# Notebook: nanobody substitutions against a VOC family protein

Target, a VOC family protein from a Chloroflexota bacterium: MVLQLAKAGMDVAIVVTDAERMVGFYRDTLGLTFQRSRQTGPGGTMHLLECGDSLLKLLDPPEPPPHRHARGGTRAQTGLRYLTIHVHNIDELVARCEAAGCHFPVPLRDSTGEGRYCQIEDPEGNVVQLQQLD

Starting binder, a nanobody, with both chains numbered sequentially: QVQLQESGGGSVQAGGSLRLSCVASGSISPKNSFDWYRQAPGKQRELVAGIFRGGLAFYGDFVKGRFTISRDNAKNTVYLQMDSLKPEDTAVYYCAAKVRLSPTASGRYWGHGTQVTVSS

A model of the two together, with the target as the first chain:
């Protein structure tokens, strides 16, 4: 018996230190839909943004954890290093990210047969790959 | 030091309205988000609403459009407009502020609370 999905997406949580700035990037720069916020415990809040059937969860704990991830893209440390969002409007998104001053660990590449992609950093240094096959 | 002072609580009949205010003083202003929480007897404290510095508001599920949070940065004041009140809204309402204490730490400061009582 293999995995039987109840929905066609995977939810991802990112622990943040600046929830307003992180919500602003994903909602306003990338255009994800802000769904709602909910309590995760005394003083903790999770902000939910829709990415198709997936949720991006920005977890704002009452106290930041003692350890922070390394910036420096996918070569900085092991573990989960980036998310990929498949899009139809990569040129618009690149322009918006450039106007917002985002760092591009991988600039937009145009690969015949594999589509186009780039990697950007969110305000807290997490890597997002944008990819367009069409 | 951060000081939060709630006001505007009281008794009201079901279906009525109240407007809560929270005035912040100390080193809180414009770098902070504000929240309203409430706690009914025997229950855990729960999120009512929050508002970011830039004005984006968010609400607990039970609010269902009945409450509106807003802020006046010039006065370091956050408001909670509560309409269509129900007896289950009876609780002590607390203002809270999230303050960045260092690049790696933040704190949440709480007011003393204001009682809201909604009669059937």
């Amino acid at each position: 018996m293999v995995l039987q999905l109840a929905k066609a997406g995977m939810d991802v949580a990112i622990v943040v230190t600046d929830a307003e700035r992180m919500v602003g990037f994903y909602r306003d720069t990338l255009g994800l839909t802000f769904q709602r916020s909910r309590q995760t415990g005394p003083g903790g809040t999770m902000h939910l943004l829709e990415c198709g059937d997936s949720l991006l969860k920005l977890l704002d704990p009452p106290e930041p954890p003692p350890h922070r991830h390394a910036r420096g893209g996918t070569r900085a440390q092991t573990g989960l290093r980036y998310l990929t969002i498949h899009v139809h409007n990569i040129d618009e998104l690149v322009a918006r990210c450039e106007a917002a001053g985002c760092h591009f660990p991988v600039p937009l590449r145009d690969s015949t047969g594999e589509g186009r992609y780039c990697q950007i950093e969110d305000p807290e240094g997490n890597v997002v790959q944008l990819q367009q096959l069409d | 030091q951060v000081q939060l002072q709630e006001s505007g609580g009281g008794s009201v009949q079901a279906g009525g309205s109240l407007r809560l205010s929270c005035v912040a003083s100390g080193s809180i202003s414009p770098k902070n988000s504000f929240d309203w929480y409430r706690q009914a007897p025997g229950k855990q404290r729960e999120l009512v609403a929050g508002i970011f510095r830039g004005g984006l508001a968010f609400y607990g599920d039970f609010v269902k459009g009945r409450f509106t949070i807003s802020r006046d940065n010039a006065k370091n004041t956050v408001y909670l407009q509560m309409d269509s009140l129900k007896p289950e809204d009876t609780a002590v309402y607390y203002c809270a502020a999230k303050v960045r204490l260092s690049p790696t730490a933040s704190g949440r400061y709480w007011g003393h609370g204001t009682q809201v009582t909604v009669s059937s």

Every structure and every binding outcome in these notes was computed; none was measured in a laboratory.

## 1. Lys98Val

The first trial replaced Lys98, in the binder's CDR3 loop, with valine. In the parent, here the starting design, the lysine lay against the target's Asp60, formed a salt bridge with it, and hydrogen-bonded through its side chain to the backbone of the target's Pro61.

Variant Lys98Val, scored against the target: no change in affinity, by prediction. The parent was kept.

Val98 had no steady contact with the target, and the whole pose shifted. Binder Ser33 now hydrogen-bonded to the target's Glu20, and binder Leu56 reached the target's Phe34. In exchange, binder Arg45 and Arg108 lost their contacts with the target's Gln39 and Gly43, and binder Arg100 came close to the target's Arg21, a like charge. Gains and losses may roughly have cancelled.

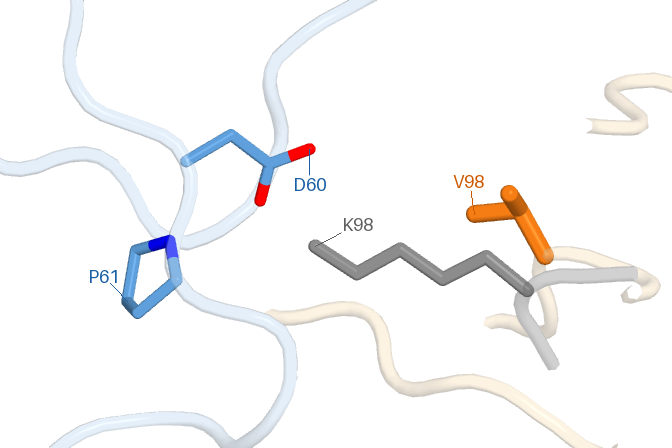
Close-up of Lys98Val, with the old side chain in gray, the new one in orange, and the target's Asp60 and Pro61 in blue. Throughout, dashed lines are the polar contacts of just the one model drawn; the text counts only contacts that most of the models share.

## 2. Arg100Thr with Gly107Ser

Two CDR3 substitutions were made together. The side chain of Arg100 formed a salt bridge with the target's Asp18 and a hydrogen bond to the backbone of the target's Thr17. Gly107 had no steady contact with the target.

Predicted binding strength for the Arg100Thr, Gly107Ser variant seemed lower than for the parent, which was retained.

The computed pose was too uncertain to give reliable new contacts. Threonine carries no charge, so losing the attraction to Asp18 is a likely part of the cost, but the trial does not separate the two substitutions.

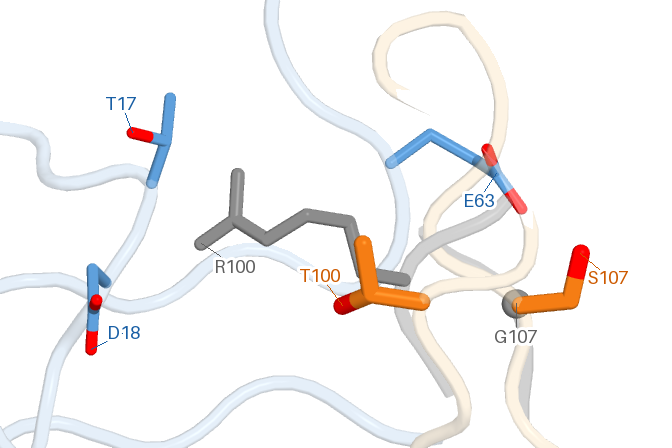
Close-up of Arg100Thr and Gly107Ser laid onto the earlier design's pose, with the target's Thr17, Asp18 and Glu63.

## 3. Arg53Phe

Arg53 sits in the CDR2 loop. Its recorded contact was made by its backbone, which hydrogen-bonded to the target's Glu20. The substitution put phenylalanine there.

With Arg53Phe adopted, the binder was predicted to hold the target more loosely. The parent stayed in place.

No trustworthy pose came with the variant, so Phe53's contacts are unknown. The old contact does not explain the result, since a backbone hydrogen bond does not depend directly on the side chain. The loss of a positive charge near acidic Glu20 may have mattered.

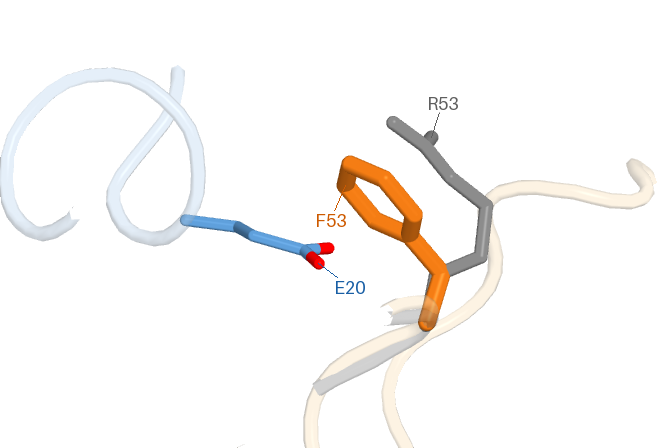
Close-up of Arg53Phe laid onto the earlier design's pose, with the target's Glu20.

## 4. Phe58Met

Phe58, also in CDR2, packed against the target's Phe34, Ser37 and His47. Methionine replaced it, keeping a greasy side chain but removing the aromatic ring.

Probably, Phe58Met left the binder gripping the target less tightly, according to the prediction. The parent was unchanged.

The variant's pose was not dependable enough to list contacts. A flexible methionine is probably a poorer partner than a flat ring for a surface that includes Phe34 and His47.

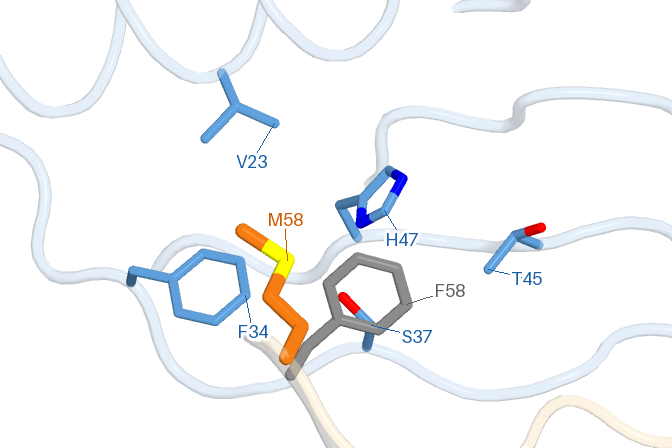
Close-up of Phe58Met, with the target's Val23, Phe34, Ser37, Thr45 and His47.

## 5. Lys98Asn with Gly107His

This trial returned to Lys98, still paired with the target's Asp60 and hydrogen-bonded to the backbone of Pro61, and made it asparagine. At the same time Gly107, which had no steady contact, became histidine.

Variant Lys98Asn, Gly107His, scored against the target: a predicted loss in affinity. Neither substitution was carried forward.

The new contacts could not be read with confidence. Asparagine cannot replace the lysine's charge, yet Lys98Val also removed that charge and came out level. The cause therefore remains open, and the histidine may have contributed.

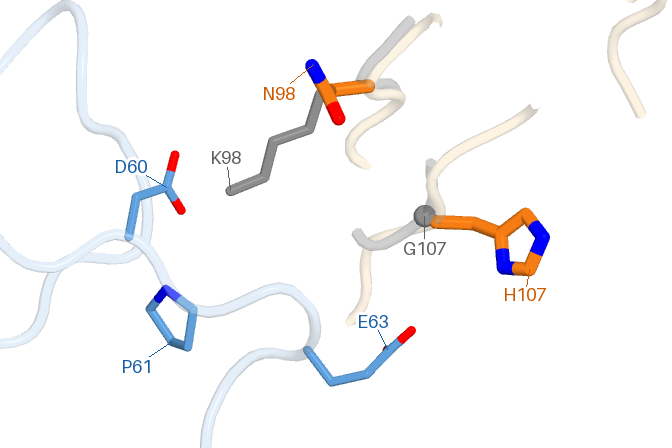
Close-up of Lys98Asn and Gly107His, with the target's Asp60, Pro61 and Glu63.

## 6. Ser106Asn with Arg108Leu

Both positions lie late in CDR3. Ser106 made only slight contact with the target's Pro64. Arg108 lay against the target's Gly43 and hydrogen-bonded through its side chain to that residue's backbone. They became asparagine and leucine.

Predicted binding strength for the Ser106Asn, Arg108Leu variant seemed higher than for the parent. Both substitutions were carried forward, making this variant the new parent.

The side chain of Asn106 hydrogen-bonded to the backbone of the target's Thr17, while Leu108 only grazed Gly43 and Pro62. Elsewhere, binder Tyr37 and Trp110 settled against the target's Pro42, and Lys98 gained a hydrogen bond to the backbone of Gly43. The added nonpolar contact with Pro42 probably helped, though the two substitutions cannot be credited separately.

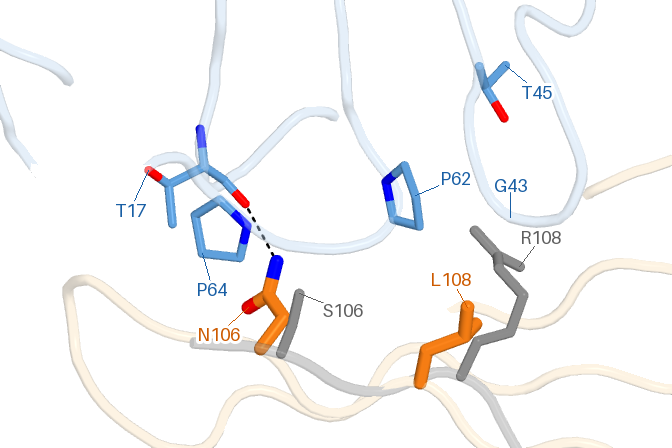
Close-up of Ser106Asn and Arg108Leu, with the target's Thr17, Gly43, Thr45, Pro62 and Pro64.

## 7. Phe52Leu with Leu108Asp

Phe52, in CDR2, packed against the target's Ala19, Glu20, Val23 and His47. It became leucine. The newly introduced Leu108, in light contact with the target's Gly43 and Pro62, became aspartate.

With Phe52Leu and Leu108Asp adopted, the binder was predicted to hold the target far more loosely. The parent was kept.

No reliable pose was available to show what replaced the old contacts. Leucine offers less surface than phenylalanine, and aspartate puts a charge where a nonpolar side chain had been. Either change could be costly, and this trial cannot divide the blame.

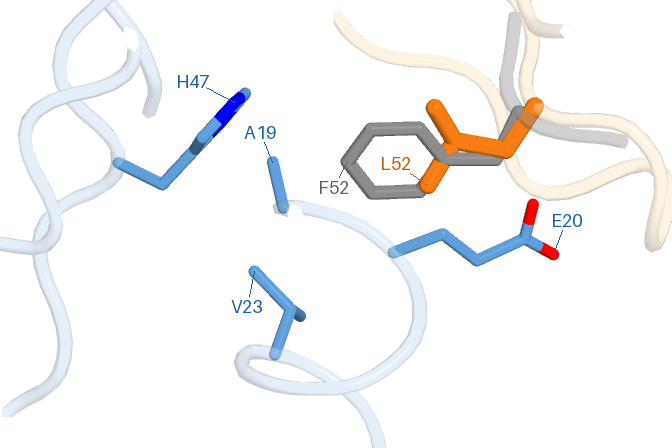
Close-up of Phe52Leu laid onto the earlier design's pose, with the target's Ala19, Glu20, Val23 and His47.

## 8. Phe58Leu with Arg100Asp

In the current parent, Phe58 packed against the target's Ser37, Thr45 and His47, and Arg100 held a salt bridge with the target's Asp18. The trial changed Phe58 to leucine and Arg100 to aspartate.

Probably, Phe58Leu with Arg100Asp left the binder holding the target much less tightly, as predicted. Neither was carried forward.

The variant's contacts could not be placed confidently. Aspartate at 100 would set a negative charge near the negative Asp18, so repulsion is a likely contributor. The loss of the ring at 58 may be another.

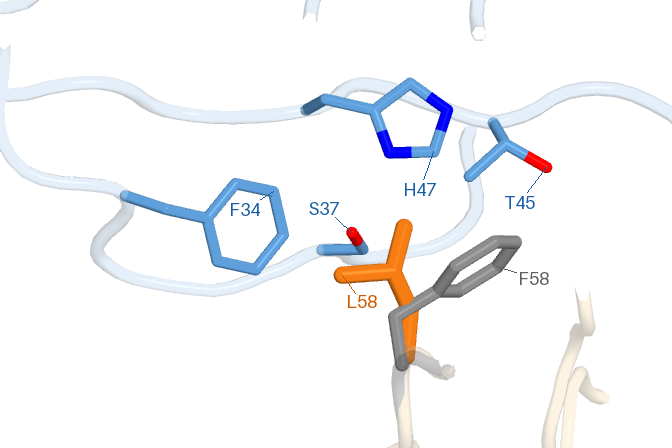
Close-up of Phe58Leu laid onto the earlier design's pose, with the target's Phe34, Ser37, Thr45 and His47.

## 9. Phe58Trp

Position 58 was changed again, this time alone and to tryptophan. The parent's Phe58 still packed against the target's Ser37, Thr45 and His47.

Variant Phe58Trp, scored against the target: a predicted gain in affinity. The substitution was carried forward, and the variant became the parent.

Trp58 packed against Ser37 and His47, and the neighboring binder residue Leu56 now reached the target's Phe34. The larger aromatic side chain probably suits this patch by keeping the ring and adding surface.

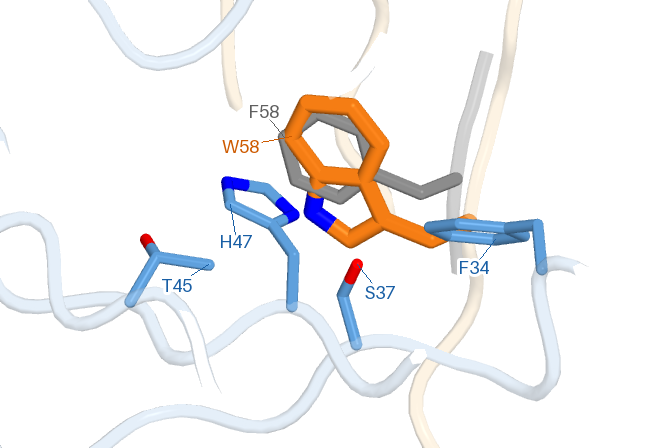
Close-up of Phe58Trp, with the target's Phe34, Ser37, Thr45 and His47.

## 10. Phe52Leu

Here Phe52Leu was made on its own, in the parent carrying Trp58. Phe52 still covered the target's Ala19, Glu20, Val23 and His47.

Predicted binding strength for the Phe52Leu variant seemed far lower than for the parent, which was retained.

Leu52's own contacts could not be assigned reliably. With no second substitution present, the predicted loss belongs to this position. Leucine is smaller and lacks the ring, so it probably covers the patch less well.

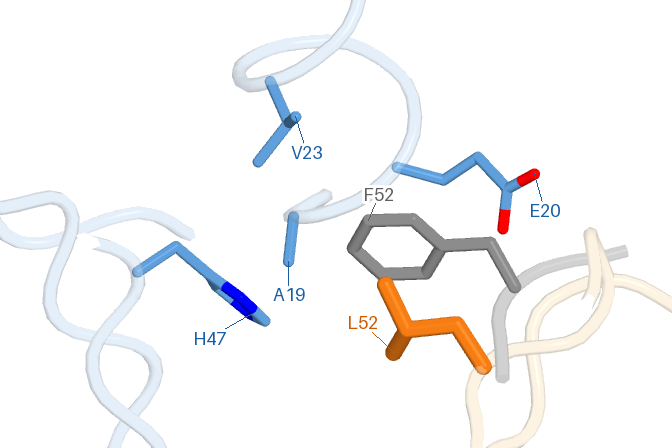
Close-up of Phe52Leu, with the target's Ala19, Glu20, Val23 and His47.

## 11. Arg100Leu with Asn106Arg

This pair moved a positive charge within CDR3. Arg100 formed a salt bridge with the target's Asp18 and a side-chain hydrogen bond to the backbone of Thr17. Asn106 also hydrogen-bonded to the backbone of Thr17. They became leucine and arginine.

With Arg100Leu and Asn106Arg adopted, the binder was predicted to hold the target far more tightly. Both were carried forward into a new parent.

Leu100 packed against Asp18, while Arg106 formed a salt bridge with the target's Asp60 and hydrogen-bonded to the backbone of Pro61. Binder Arg45 now lay against Pro42, Trp110 against Gly43, and Lys98 hydrogen-bonded to Thr45. The new charge pairing with Asp60 is a likely source of the gain, but the two substitutions were not tested apart.

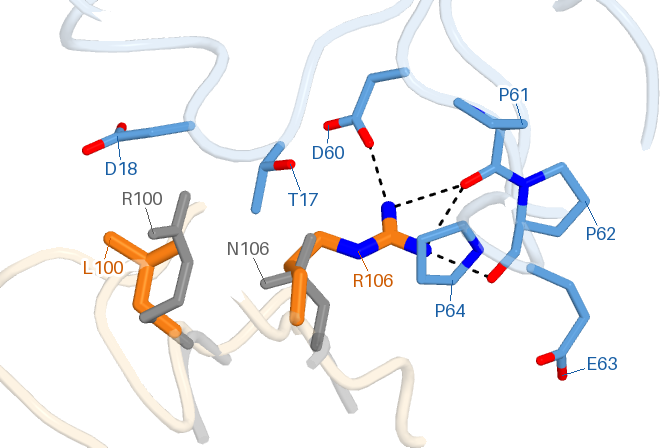
Close-up of Arg100Leu and Asn106Arg, with the target's Thr17, Asp18, Asp60, Pro61, Pro62, Glu63 and Pro64.

## 12. Asp35Gln with Leu56Val

Asp35, in CDR1, made only marginal contact with the target's Thr45. Leu56, in CDR2, packed against the target's Phe34. The substitutions were glutamine and valine.

Probably, Asp35Gln with Leu56Val left the binder holding the target much less tightly, by prediction. The parent stayed as it was.

Gln35 had no steady contact, and Val56 lost Phe34, making only slight contact with the target's Arg27. Arg45 also lost Pro42, and Lys98 its hydrogen bond to Thr45. Valine's shorter side chain may explain the lost packing, but the share due to each substitution is unknown.

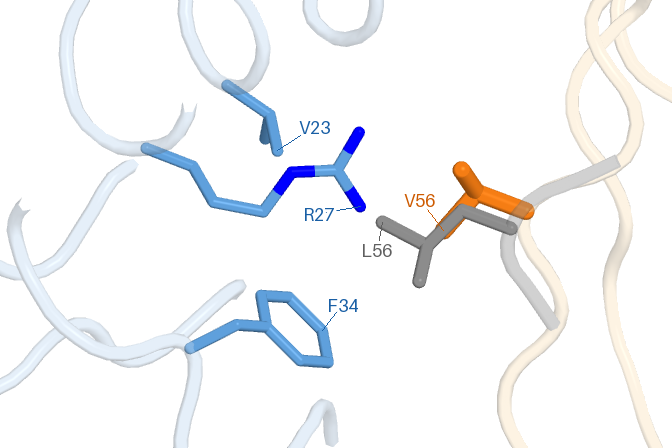
Close-up of Leu56Val, with the target's Val23, Arg27 and Phe34.

## 13. Thr104Asp

Thr104, in CDR3, packed against the target's Arg68. Aspartate was placed there, setting a negative charge beside a positive one.

Variant Thr104Asp, scored against the target: no change in affinity, by prediction. It was not carried forward.

Asp104 kept the packing against Arg68 and added a salt bridge. The contacts alone do not show why this brought no predicted gain. One possibility is that the cost of taking the charges out of water offset the attraction.

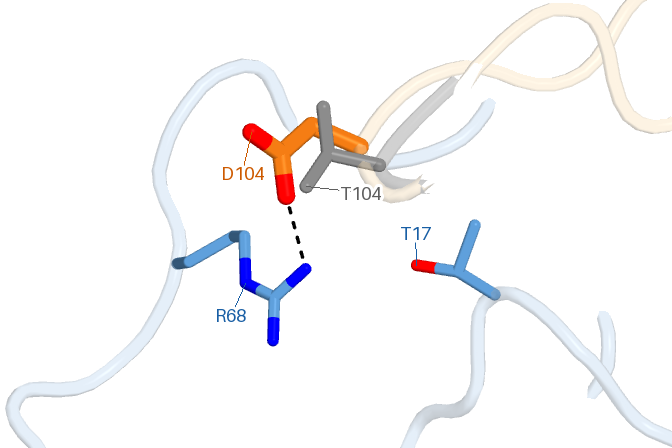
Close-up of Thr104Asp, with the target's Thr17 and Arg68.

## 14. Phe52Leu, in the current parent

Phe52Leu was tried once more, now alongside Trp58, Leu100 and Arg106. Phe52 packed as before against the target's Ala19, Glu20, Val23 and His47.

Predicted binding strength for this Phe52Leu variant seemed far lower than for the parent, which was kept.

Again, no dependable contacts could be given for Leu52. The improved CDR3 did not compensate for the change, and the smaller, non-aromatic side chain remains the likely reason.

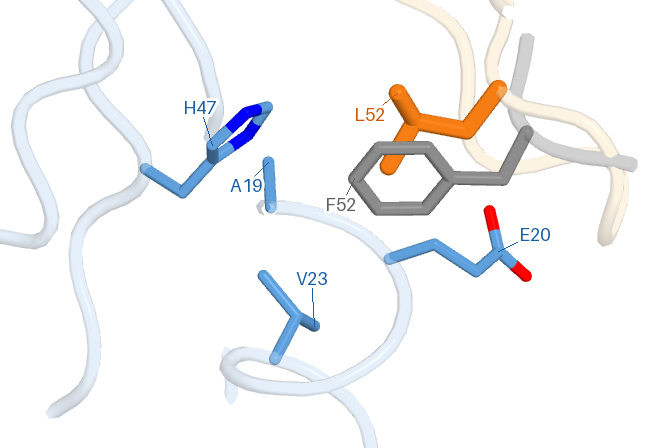
Close-up of Phe52Leu, with the target's Ala19, Glu20, Val23 and His47.

## 15. Asp35Asn with Leu100Ser

Asp35, barely in contact with the target's Thr45, became asparagine. Leu100, packed against the target's Asp18, became serine.

With Asp35Asn and Leu100Ser adopted, the binder was predicted to hold the target far more loosely. Neither was carried forward.

Asn35 made no steady contact, and Ser100 only brushed Thr17. Lys98 gained a hydrogen bond to the backbone of Pro61 but lost those to Thr45 and the backbone of Gly43, while Arg45 came away from Pro42. Serine's small size probably cost packing at 100, although Asp35Asn may also have contributed.

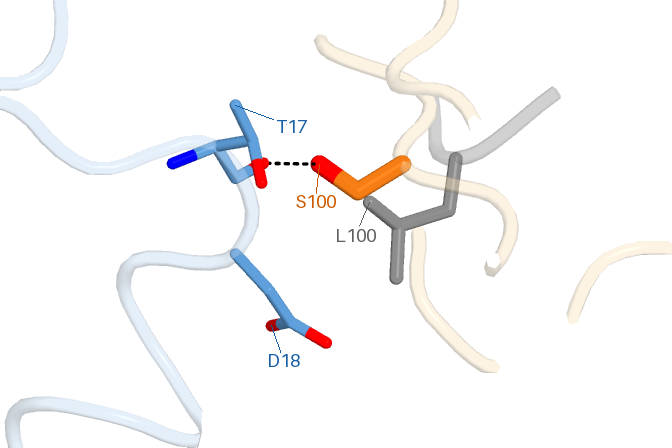
Close-up of Leu100Ser, with the target's Thr17 and Asp18.

## 16. Ala105Tyr

Ala105, in CDR3, made slight contact with the target's Thr17. Tyrosine took its place, adding a large aromatic side chain.

Probably, Ala105Tyr left the binder holding the target just as tightly, according to the prediction. The parent was retained.

Tyr105 packed against the target's Pro64. That extra contact brought no predicted benefit, and the contacts do not show what offset it.

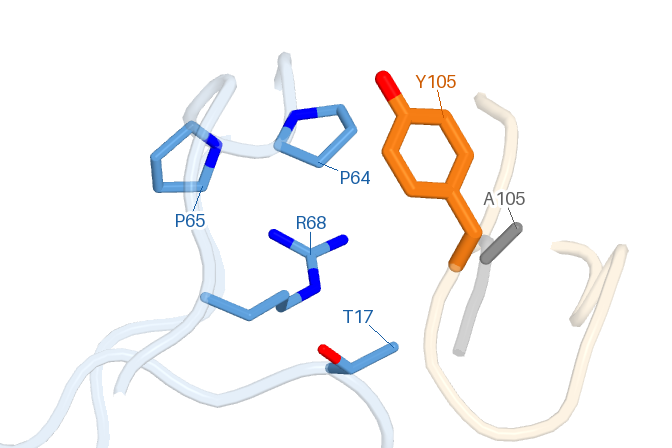
Close-up of Ala105Tyr, with the target's Thr17, Pro64, Pro65 and Arg68.

## 17. Lys98Leu with Leu100Thr

By this stage Lys98 had a salt bridge with the target's Asp60, hydrogen bonds to Thr45 and the backbone of Gly43, and packing against Gly43 and Asp60. Leu100 packed against Asp18. They became leucine and threonine.

Variant Lys98Leu, Leu100Thr, scored against the target: a large predicted loss in affinity. The parent was kept.

The variant's contacts could not be established. Leucine cannot form the lysine's salt bridge or hydrogen bonds, a likely part of the loss, but the threonine came with it.

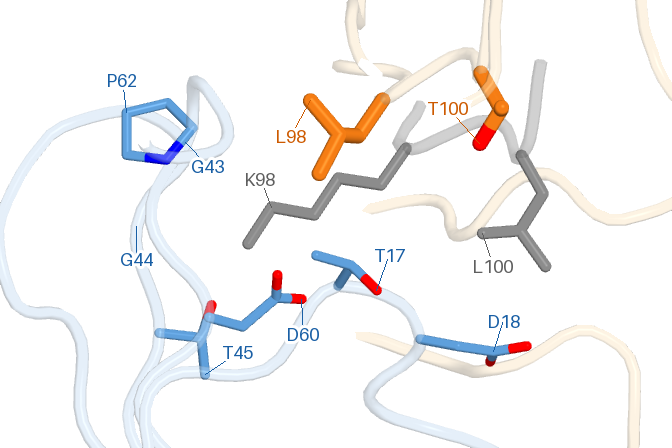
Close-up of Lys98Leu and Leu100Thr, with the target's Thr17, Asp18, Gly43, Gly44, Thr45, Asp60 and Pro62.

## The best design

The best design was the parent formed in trial 11. It differs from the start by Phe58Trp, Arg100Leu, Ser106Arg and Arg108Leu, and is predicted to bind far more tightly.

Final binder: QVQLQESGGGSVQAGGSLRLSCVASGSISPKNSFDWYRQAPGKQRELVAGIFRGGLAWYGDFVKGRFTISRDNAKNTVYLQMDSLKPEDTAVYYCAAKVLLSPTARGLYWGHGTQVTVSS

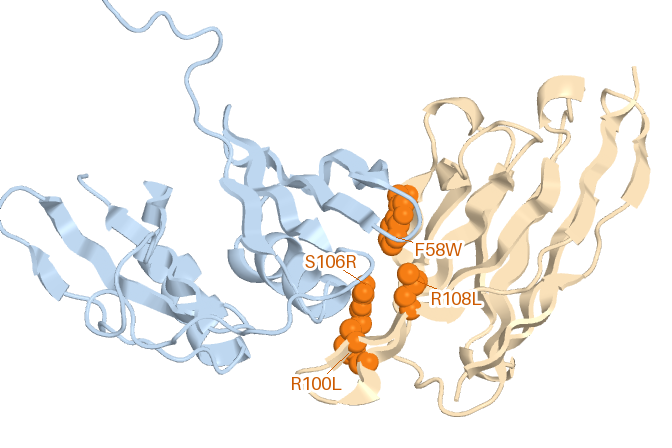
The whole final complex, with the target in pale blue, the binder in pale orange, and the side chains that differ from the start as orange spheres.

## What this target wants from a binder

The predictions favor large aromatic side chains in CDR2. Phenylalanine at 52 covers Ala19, Glu20, Val23 and His47, and leucine there was costly even when tested alone. At 58, tryptophan was favored over phenylalanine, and methionine fell below it. Leucine at 56 reaches Phe34; valine was tried only with another change. Arginine was favored over phenylalanine at 53.

In CDR3, the predictions favor positive charge facing Asp60, from Lys98 and Arg106 together. The case for Lys98 is less certain, because valine was tolerated in the starting design. Leucine at 100 belongs to the best design, while threonine, serine and aspartate all appeared in weaker variants, always with a partner. Leucine at 108 also came with a partner, and aspartate there is best avoided, with the same caution.

Added contacts are not automatically worth having: those from Asp104 and Tyr105 brought no predicted gain. The safest course is to preserve the aromatic CDR2 patch, keep positive charge near Asp60, and test paired substitutions singly before crediting either one.